The target is an HMA domain-containing protein from Dyella, possibly a single domain of it. Its binding site combines a helix face with neighboring strands and loops.

Target sequence: MRLYTRVLIAAKPETYSQAETDELRSTIASAPGIEEIASVSKHFKGGYDVVVQLTEDSVESFLGFLWKAGYRSAI

Starting minibinder, 75 residues: MKERLVSLLIKSMVNAHFFRRTGNERYRKRFYYFRGQIIEVVKNNPHLKDLAIDQAELAAEDPQHRIHAEYLKAN

Backbone model:
């Protein structure tokens, strides 16, 4: 089952930039199970608020992938 | 042991996520199951405590993770 899932990603540094956003989009696009990146925006407390479409059974491996790429994240 | 802790943190928040989406008690039970294992790993590996606290605070928009973050900081 496919879902739109909001993921909060901790920024590094805690500043928003287009270069950091582009790198993040590229990393997410290479993750297993990602079918769409619906949005990437700055979270008001710092970091990134990301909405992706992926299958229900891909959520755990996606978060594992982000962790290995150096992105601490939460859903 | 760090890799195990990360896996448990991911499993915990994935189950909290699906509980929020569905209301199905099986996901809430799984969240607490993995939370118990996180507590044991941190108790036996105090040098990993800050990692668990940082992750719980990132996830703290979920009330269950907020409670967990406060528990880890106090213990």

The site includes target Glu56, Val59, Glu60, Leu63 and Trp67 on the helix, Leu3, Thr5, Arg6 and Leu8 on a strand, and Ala10 and Arg72 through Ile75 in loops. All structures and outcomes here are computed predictions, plausible but untested by experiment.

## E61D

Q: What does E61D, which shortens an acidic binder loop residue, do to the starting design?

A: It is predicted to be tolerated. Aspartate keeps glutamate's salt bridge with target Arg6, so either length reaches. Substitutions that bring no gain, like this one, are not carried forward.

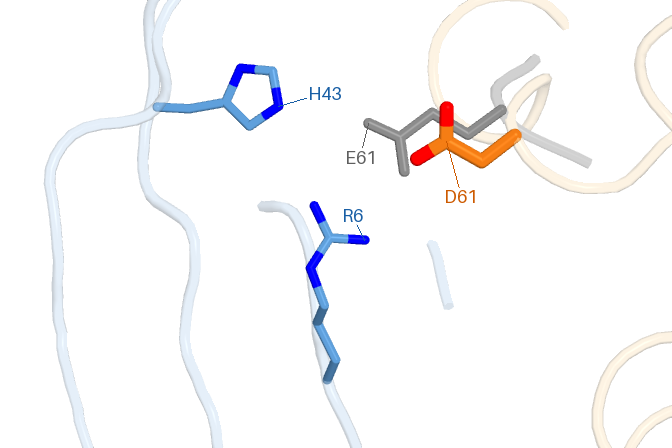
E61D, with the old side chain gray, the new one orange, and target Arg6 and His43 blue. Throughout, dashed lines are the polar contacts of just the one model drawn; the discussion ignores those that don't recur across predictions.

## R21I

Q: How does R21I, in binder helix 1, fare?

A: The prediction is neutral. Arginine rests against target Leu3, while isoleucine finds no lasting partner, suggesting that this contact is dispensable.

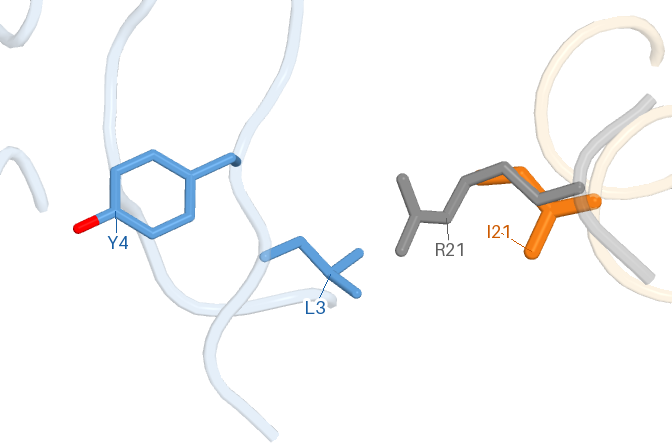
R21I beside target Leu3 and Tyr4.

## H17R and R21Q

Q: What follows from pairing H17R with R21Q in helix 1?

A: The pair is predicted to be tolerated, without gain. Arg17 retains histidine's contact with target Ile75 and hydrogen-bonds to Thr5. Gln21 trades packing on target Leu3 for a hydrogen bond to Glu56. Binder Phe18 also leaves Leu3, so lost packing may offset the new bonds.

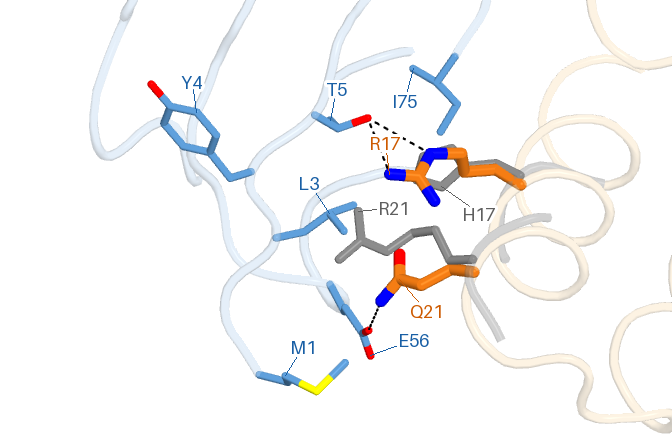
H17R and R21Q with target Leu3, Thr5, Glu56 and Ile75.

## M13F

Q: What happens when M13F puts a ring in helix 1?

A: The mutant is predicted to be damaging. Methionine touches target Leu63, Ser73 and Ala74; phenylalanine keeps only Ala74, and the backbone of binder Asp54 loses its hydrogen bond to target Arg72. A rigid ring probably fits here less well than a flexible chain.

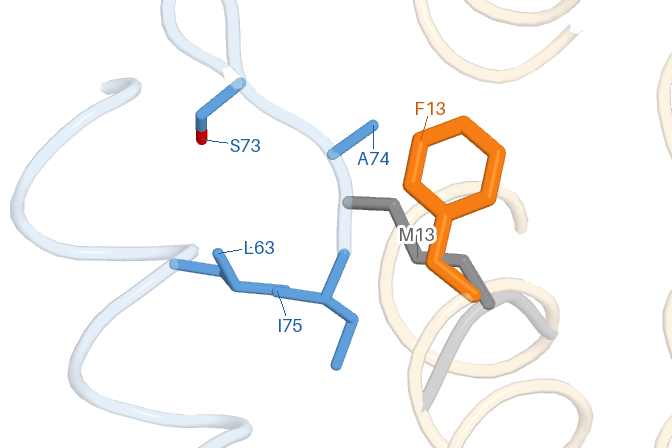
M13F near target Leu63, Ser73, Ala74 and Ile75.

## I38V

Q: Does trimming a methyl group from helix 2 with I38V matter?

A: Yes, it is predicted to be advantageous. Neither residue steadily touches the target, but binder Ile10 gains packing against target Trp67, perhaps because the helices settle differently. This mutant becomes the best design so far.

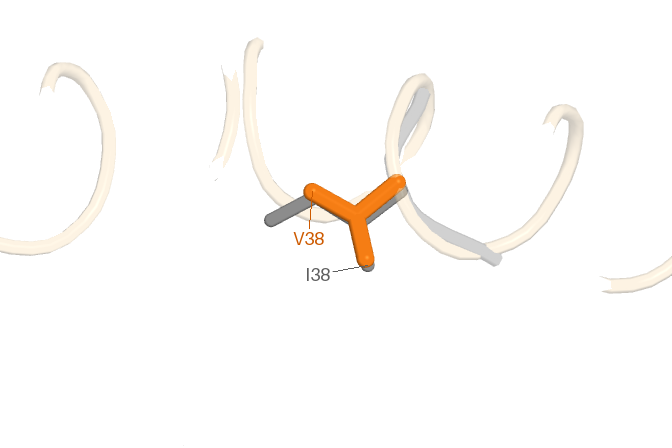
I38V, with no target residue close enough to draw.

## I10V and M13K

Q: How do I10V and M13K together, both in helix 1, affect that design?

A: They are predicted to be severely damaging. Val10 keeps target Glu60 and Leu63 but loses Trp67. Lys13 replaces methionine's packing along target Ser73 to Ile75 with a hydrogen bond to the Ser73 backbone. Binder Gln55 loses its own bond there, and Leu58 leaves target Leu8. New contacts, from binder Lys2 to Trp67 and Asp54 to Arg72, apparently cannot compensate. Neither substitution can be blamed alone.

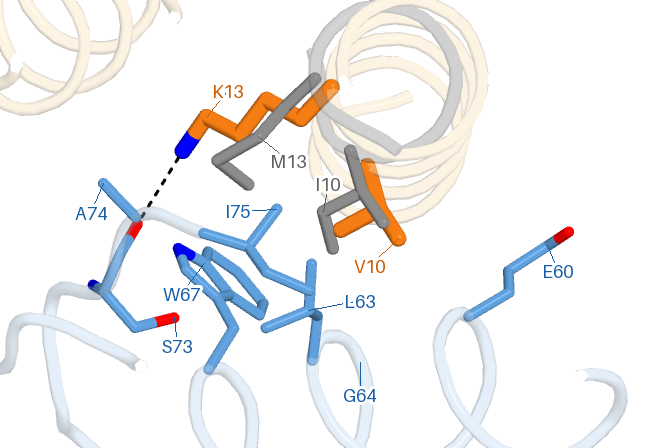
I10V and M13K with target Glu60, Leu63, Trp67 and Ser73.

## H17F

Q: What comes of H17F, exchanging one ring for another in helix 1?

A: The exchange is predicted to be advantageous. Histidine meets only target Ile75, whereas phenylalanine also reaches Leu3, Thr5 and Val59. This largely nonpolar patch probably prefers a hydrophobic ring. H17F joins I38V in the best design so far.

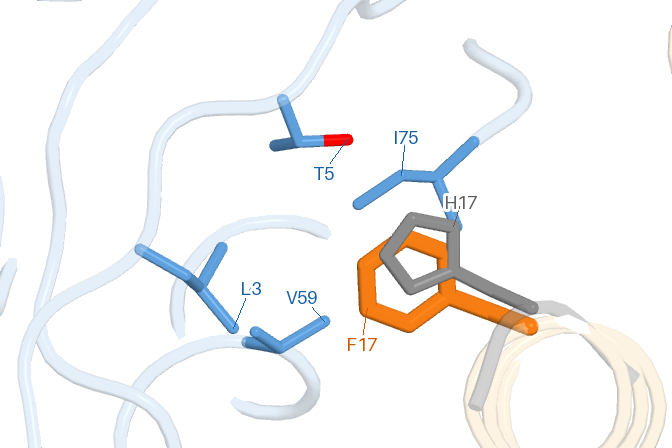
H17F among target Leu3, Thr5, Val59 and Ile75.

## L58Y and E61M

Q: How does L58Y in helix 3 fare alongside the loop substitution E61M?

A: Together they are predicted to be damaging. Leu58 lies against target Leu8, Ala10, Arg72, Ser73 and Ala74. Tyrosine hydrogen-bonds to the Ile9 and Ala10 backbones but gives up Arg72 and Ala74. Met61 touches target Arg6 and Leu8 but cannot form the salt bridge, and binder Asp54 loses its backbone bond.

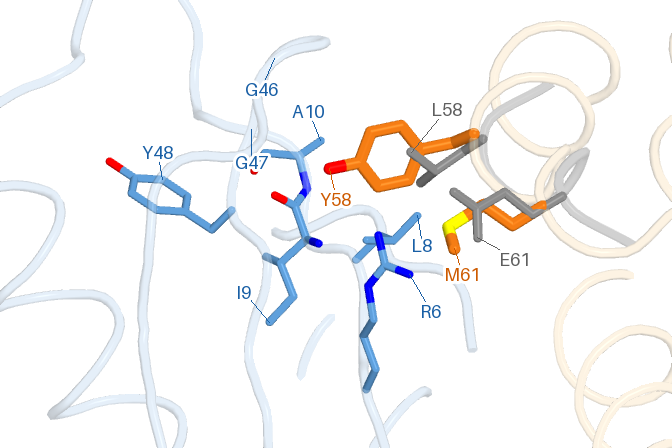
L58Y and E61M near target Arg6, Leu8, Ile9 and Ala10.

## L58Y

Q: What does L58Y do alone?

A: It too is predicted to be damaging. Tyrosine keeps leucine's partners and adds hydrogen bonds to the target backbone at Ile9 and Ala10, yet binder Asp54 again loses its bond to Arg72. The larger ring may displace helix 3 slightly.

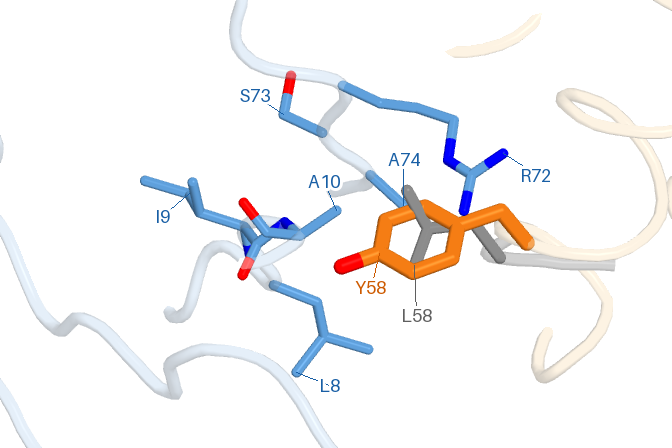
L58Y with target Leu8 to Ala10 and Arg72 to Ala74.

## H47E

Q: Does adding negative charge to helix 3 with H47E matter?

A: Hardly: it is predicted to be tolerated. Neither histidine nor glutamate has a steady target partner here, and His47 stays.

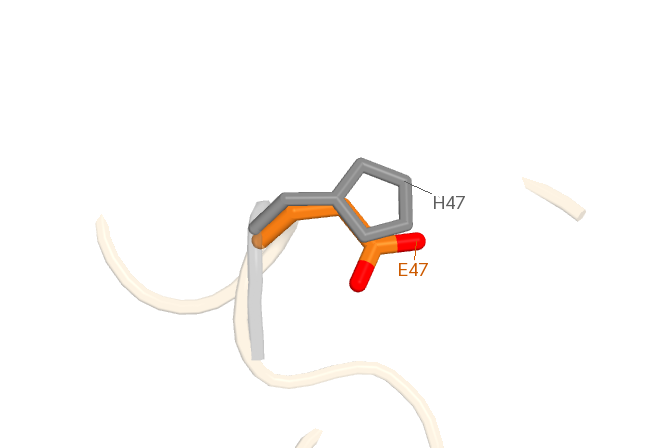
H47E, with no target residue in drawing range.

## L58R

Q: What is the effect of L58R, a long cationic side chain in helix 3?

A: A damaging effect is predicted. Of leucine's partners, arginine keeps only target Ala10 and Arg72, and the latter's nearby positive charge probably repels it. Binder Asp54 swaps its backbone bond to Arg72 for a salt bridge.

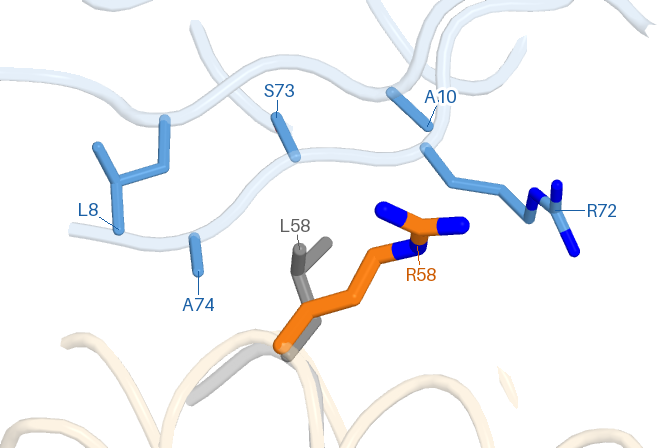
L58R beside target Leu8, Ala10 and Arg72.

## A16S and H68L

Q: What results from A16S in helix 1 plus H68L in helix 4?

A: The combination is predicted to be advantageous. The contacts do not explain why: neither position steadily touches the target before or after, while binder Ile10 and Gln55 lose target Trp67, and Met13 loses Ile75. Both substitutions enter the best design so far, their separate contributions unknown.

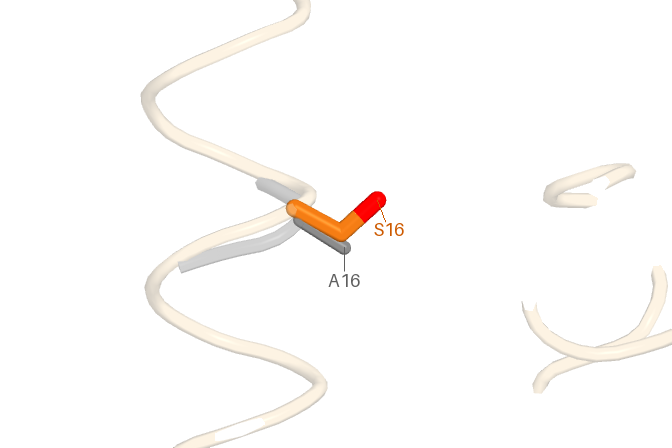
A16S, with no target residue near enough to show.

## V6I

Q: How does the design respond to V6I, an extra methyl group in helix 1?

A: The addition is predicted to be tolerated. Either branched side chain leans on target Trp67, so the added bulk seems to offer nothing.

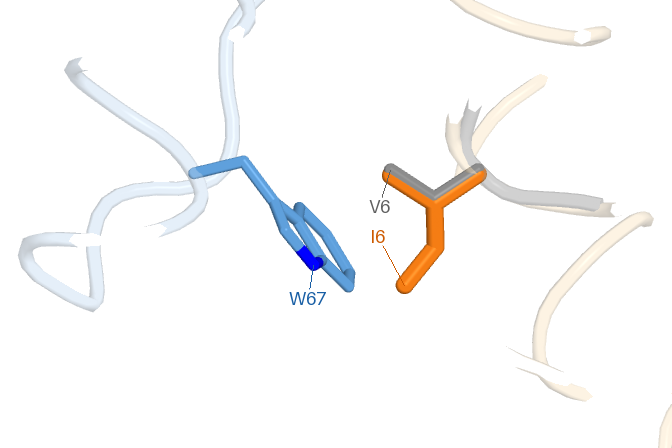
V6I next to target Trp67.

## Q55M

Q: What if Q55M replaces an amide in helix 3 with a thioether?

A: This is predicted to be damaging. Glutamine hydrogen-bonds to the backbone of target Ser73; methionine lacks a side-chain donor and holds no steady contact. Binder Met13, Leu51 and Asp54 also lose contacts with Ser73, Trp67 and Arg72 respectively, suggesting that glutamine anchors its surroundings.

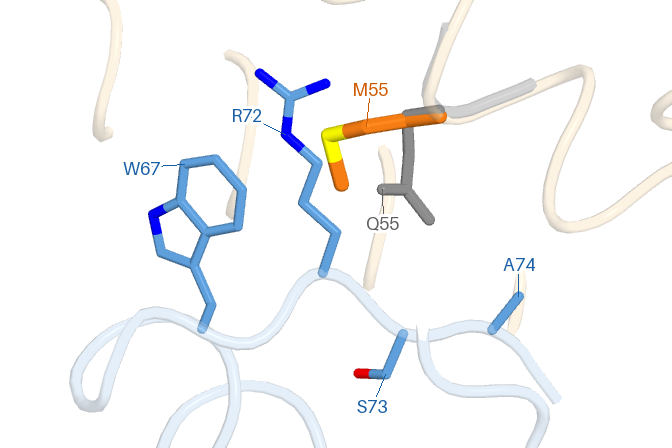
Q55M with target Trp67, Arg72, Ser73 and Ala74.

## F18R

Q: How does F18R, from aromatic to charged in helix 1, turn out?

A: Little change is predicted. Packing against target Glu56 and Val59 gives way to a hydrogen bond with the Glu56 backbone, while binder Arg21 gains a salt bridge to Glu56. The trade appears even, and Phe18 stays.

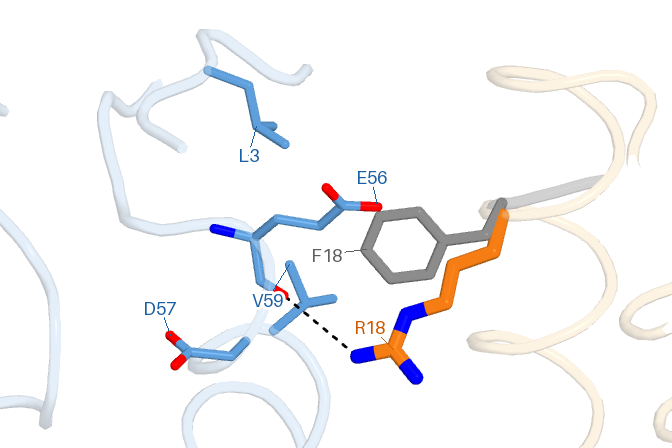
F18R near target Leu3, Glu56, Asp57 and Val59.

## Q55E

Q: What does Q55E do by changing charge while preserving shape?

A: It is predicted to be damaging. Glutamate forms a salt bridge with target Arg72, but the bond to the Ser73 backbone disappears, as does binder Met13's contact with Ser73. As with Q55M, the missing amide donor is a likely cause.

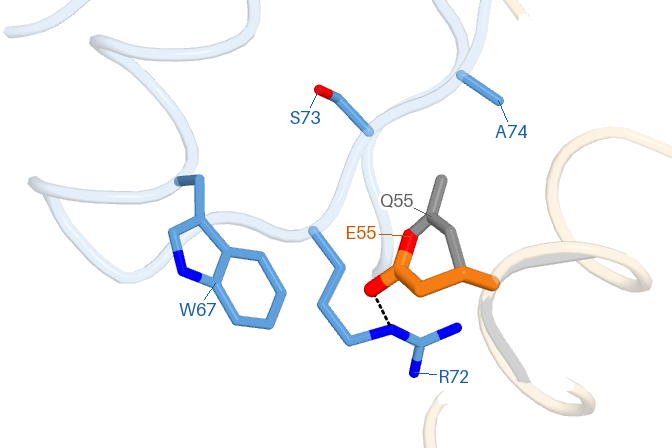
Q55E beside target Trp67, Arg72 and Ser73.

## M13S

Q: How does a small polar residue, introduced by M13S, fare in helix 1?

A: Serine is predicted to be damaging. It only grazes target Ile75, giving up methionine's packing on Ser73 and Ala74, although binder Phe17 regains target Val59. Serine is probably too short to fill the space.

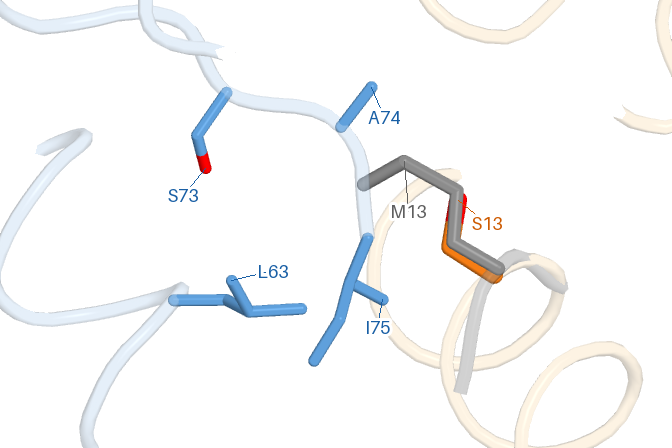
M13S with target Leu63, Ser73, Ala74 and Ile75.

## F17Q

Q: What happens when F17Q replaces a helix 1 ring with an amide?

A: The replacement is predicted to be damaging. Glutamine keeps target Ile75 but loses Leu3 and Thr5. Binder Met13, Arg20 and Arg21 lose contacts with Ser73, Ile75 and Leu3 respectively. New contacts with target Glu56 and Glu60 seem insufficient to replace the ring's packing.

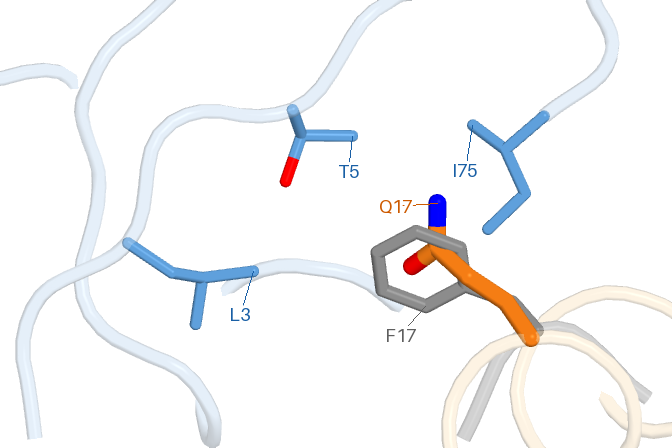
F17Q among target Leu3, Thr5 and Ile75.

## What this target wants

The best design overall carries A16S, H17F, I38V and H68L, together predicted to be strongly advantageous over the start.

Final sequence: MKERLVSLLIKSMVNSFFFRRTGNERYRKRFYYFRGQVIEVVKNNPHLKDLAIDQAELAAEDPQHRILAEYLKAN

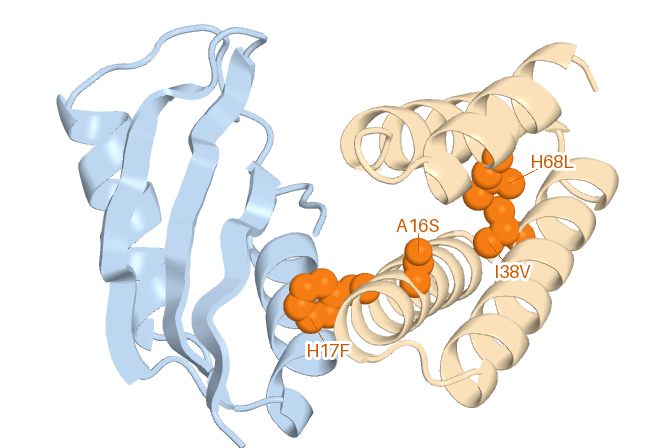
The final complex, with the target pale blue, the binder pale orange and substituted side chains as orange spheres.

The predictions favor an interface carried by binder helices 1 and 3. They prefer a hydrophobic ring at position 17 against target Leu3, Thr5 and Ile75, flexible methionine at 13 against Ser73 and Ala74, glutamine at 55 for the Ser73 backbone, and compact leucine at 58 between Leu8 and the Arg72 loop.

Around these, binder Val6 and Leu51 cover target Trp67, Ile10 meets Leu63, and Lys11 and Glu61 form salt bridges with target Glu60 and Arg6. Binder positions 6, 18, 21, 47 and 61 accept some variation, and substitutions outside the interface can help.

The predictions disfavor phenylalanine or serine at 13, glutamine at 17, loss of the amide at 55, and tyrosine or arginine at 58, even when the replacement brings a new hydrogen bond or salt bridge.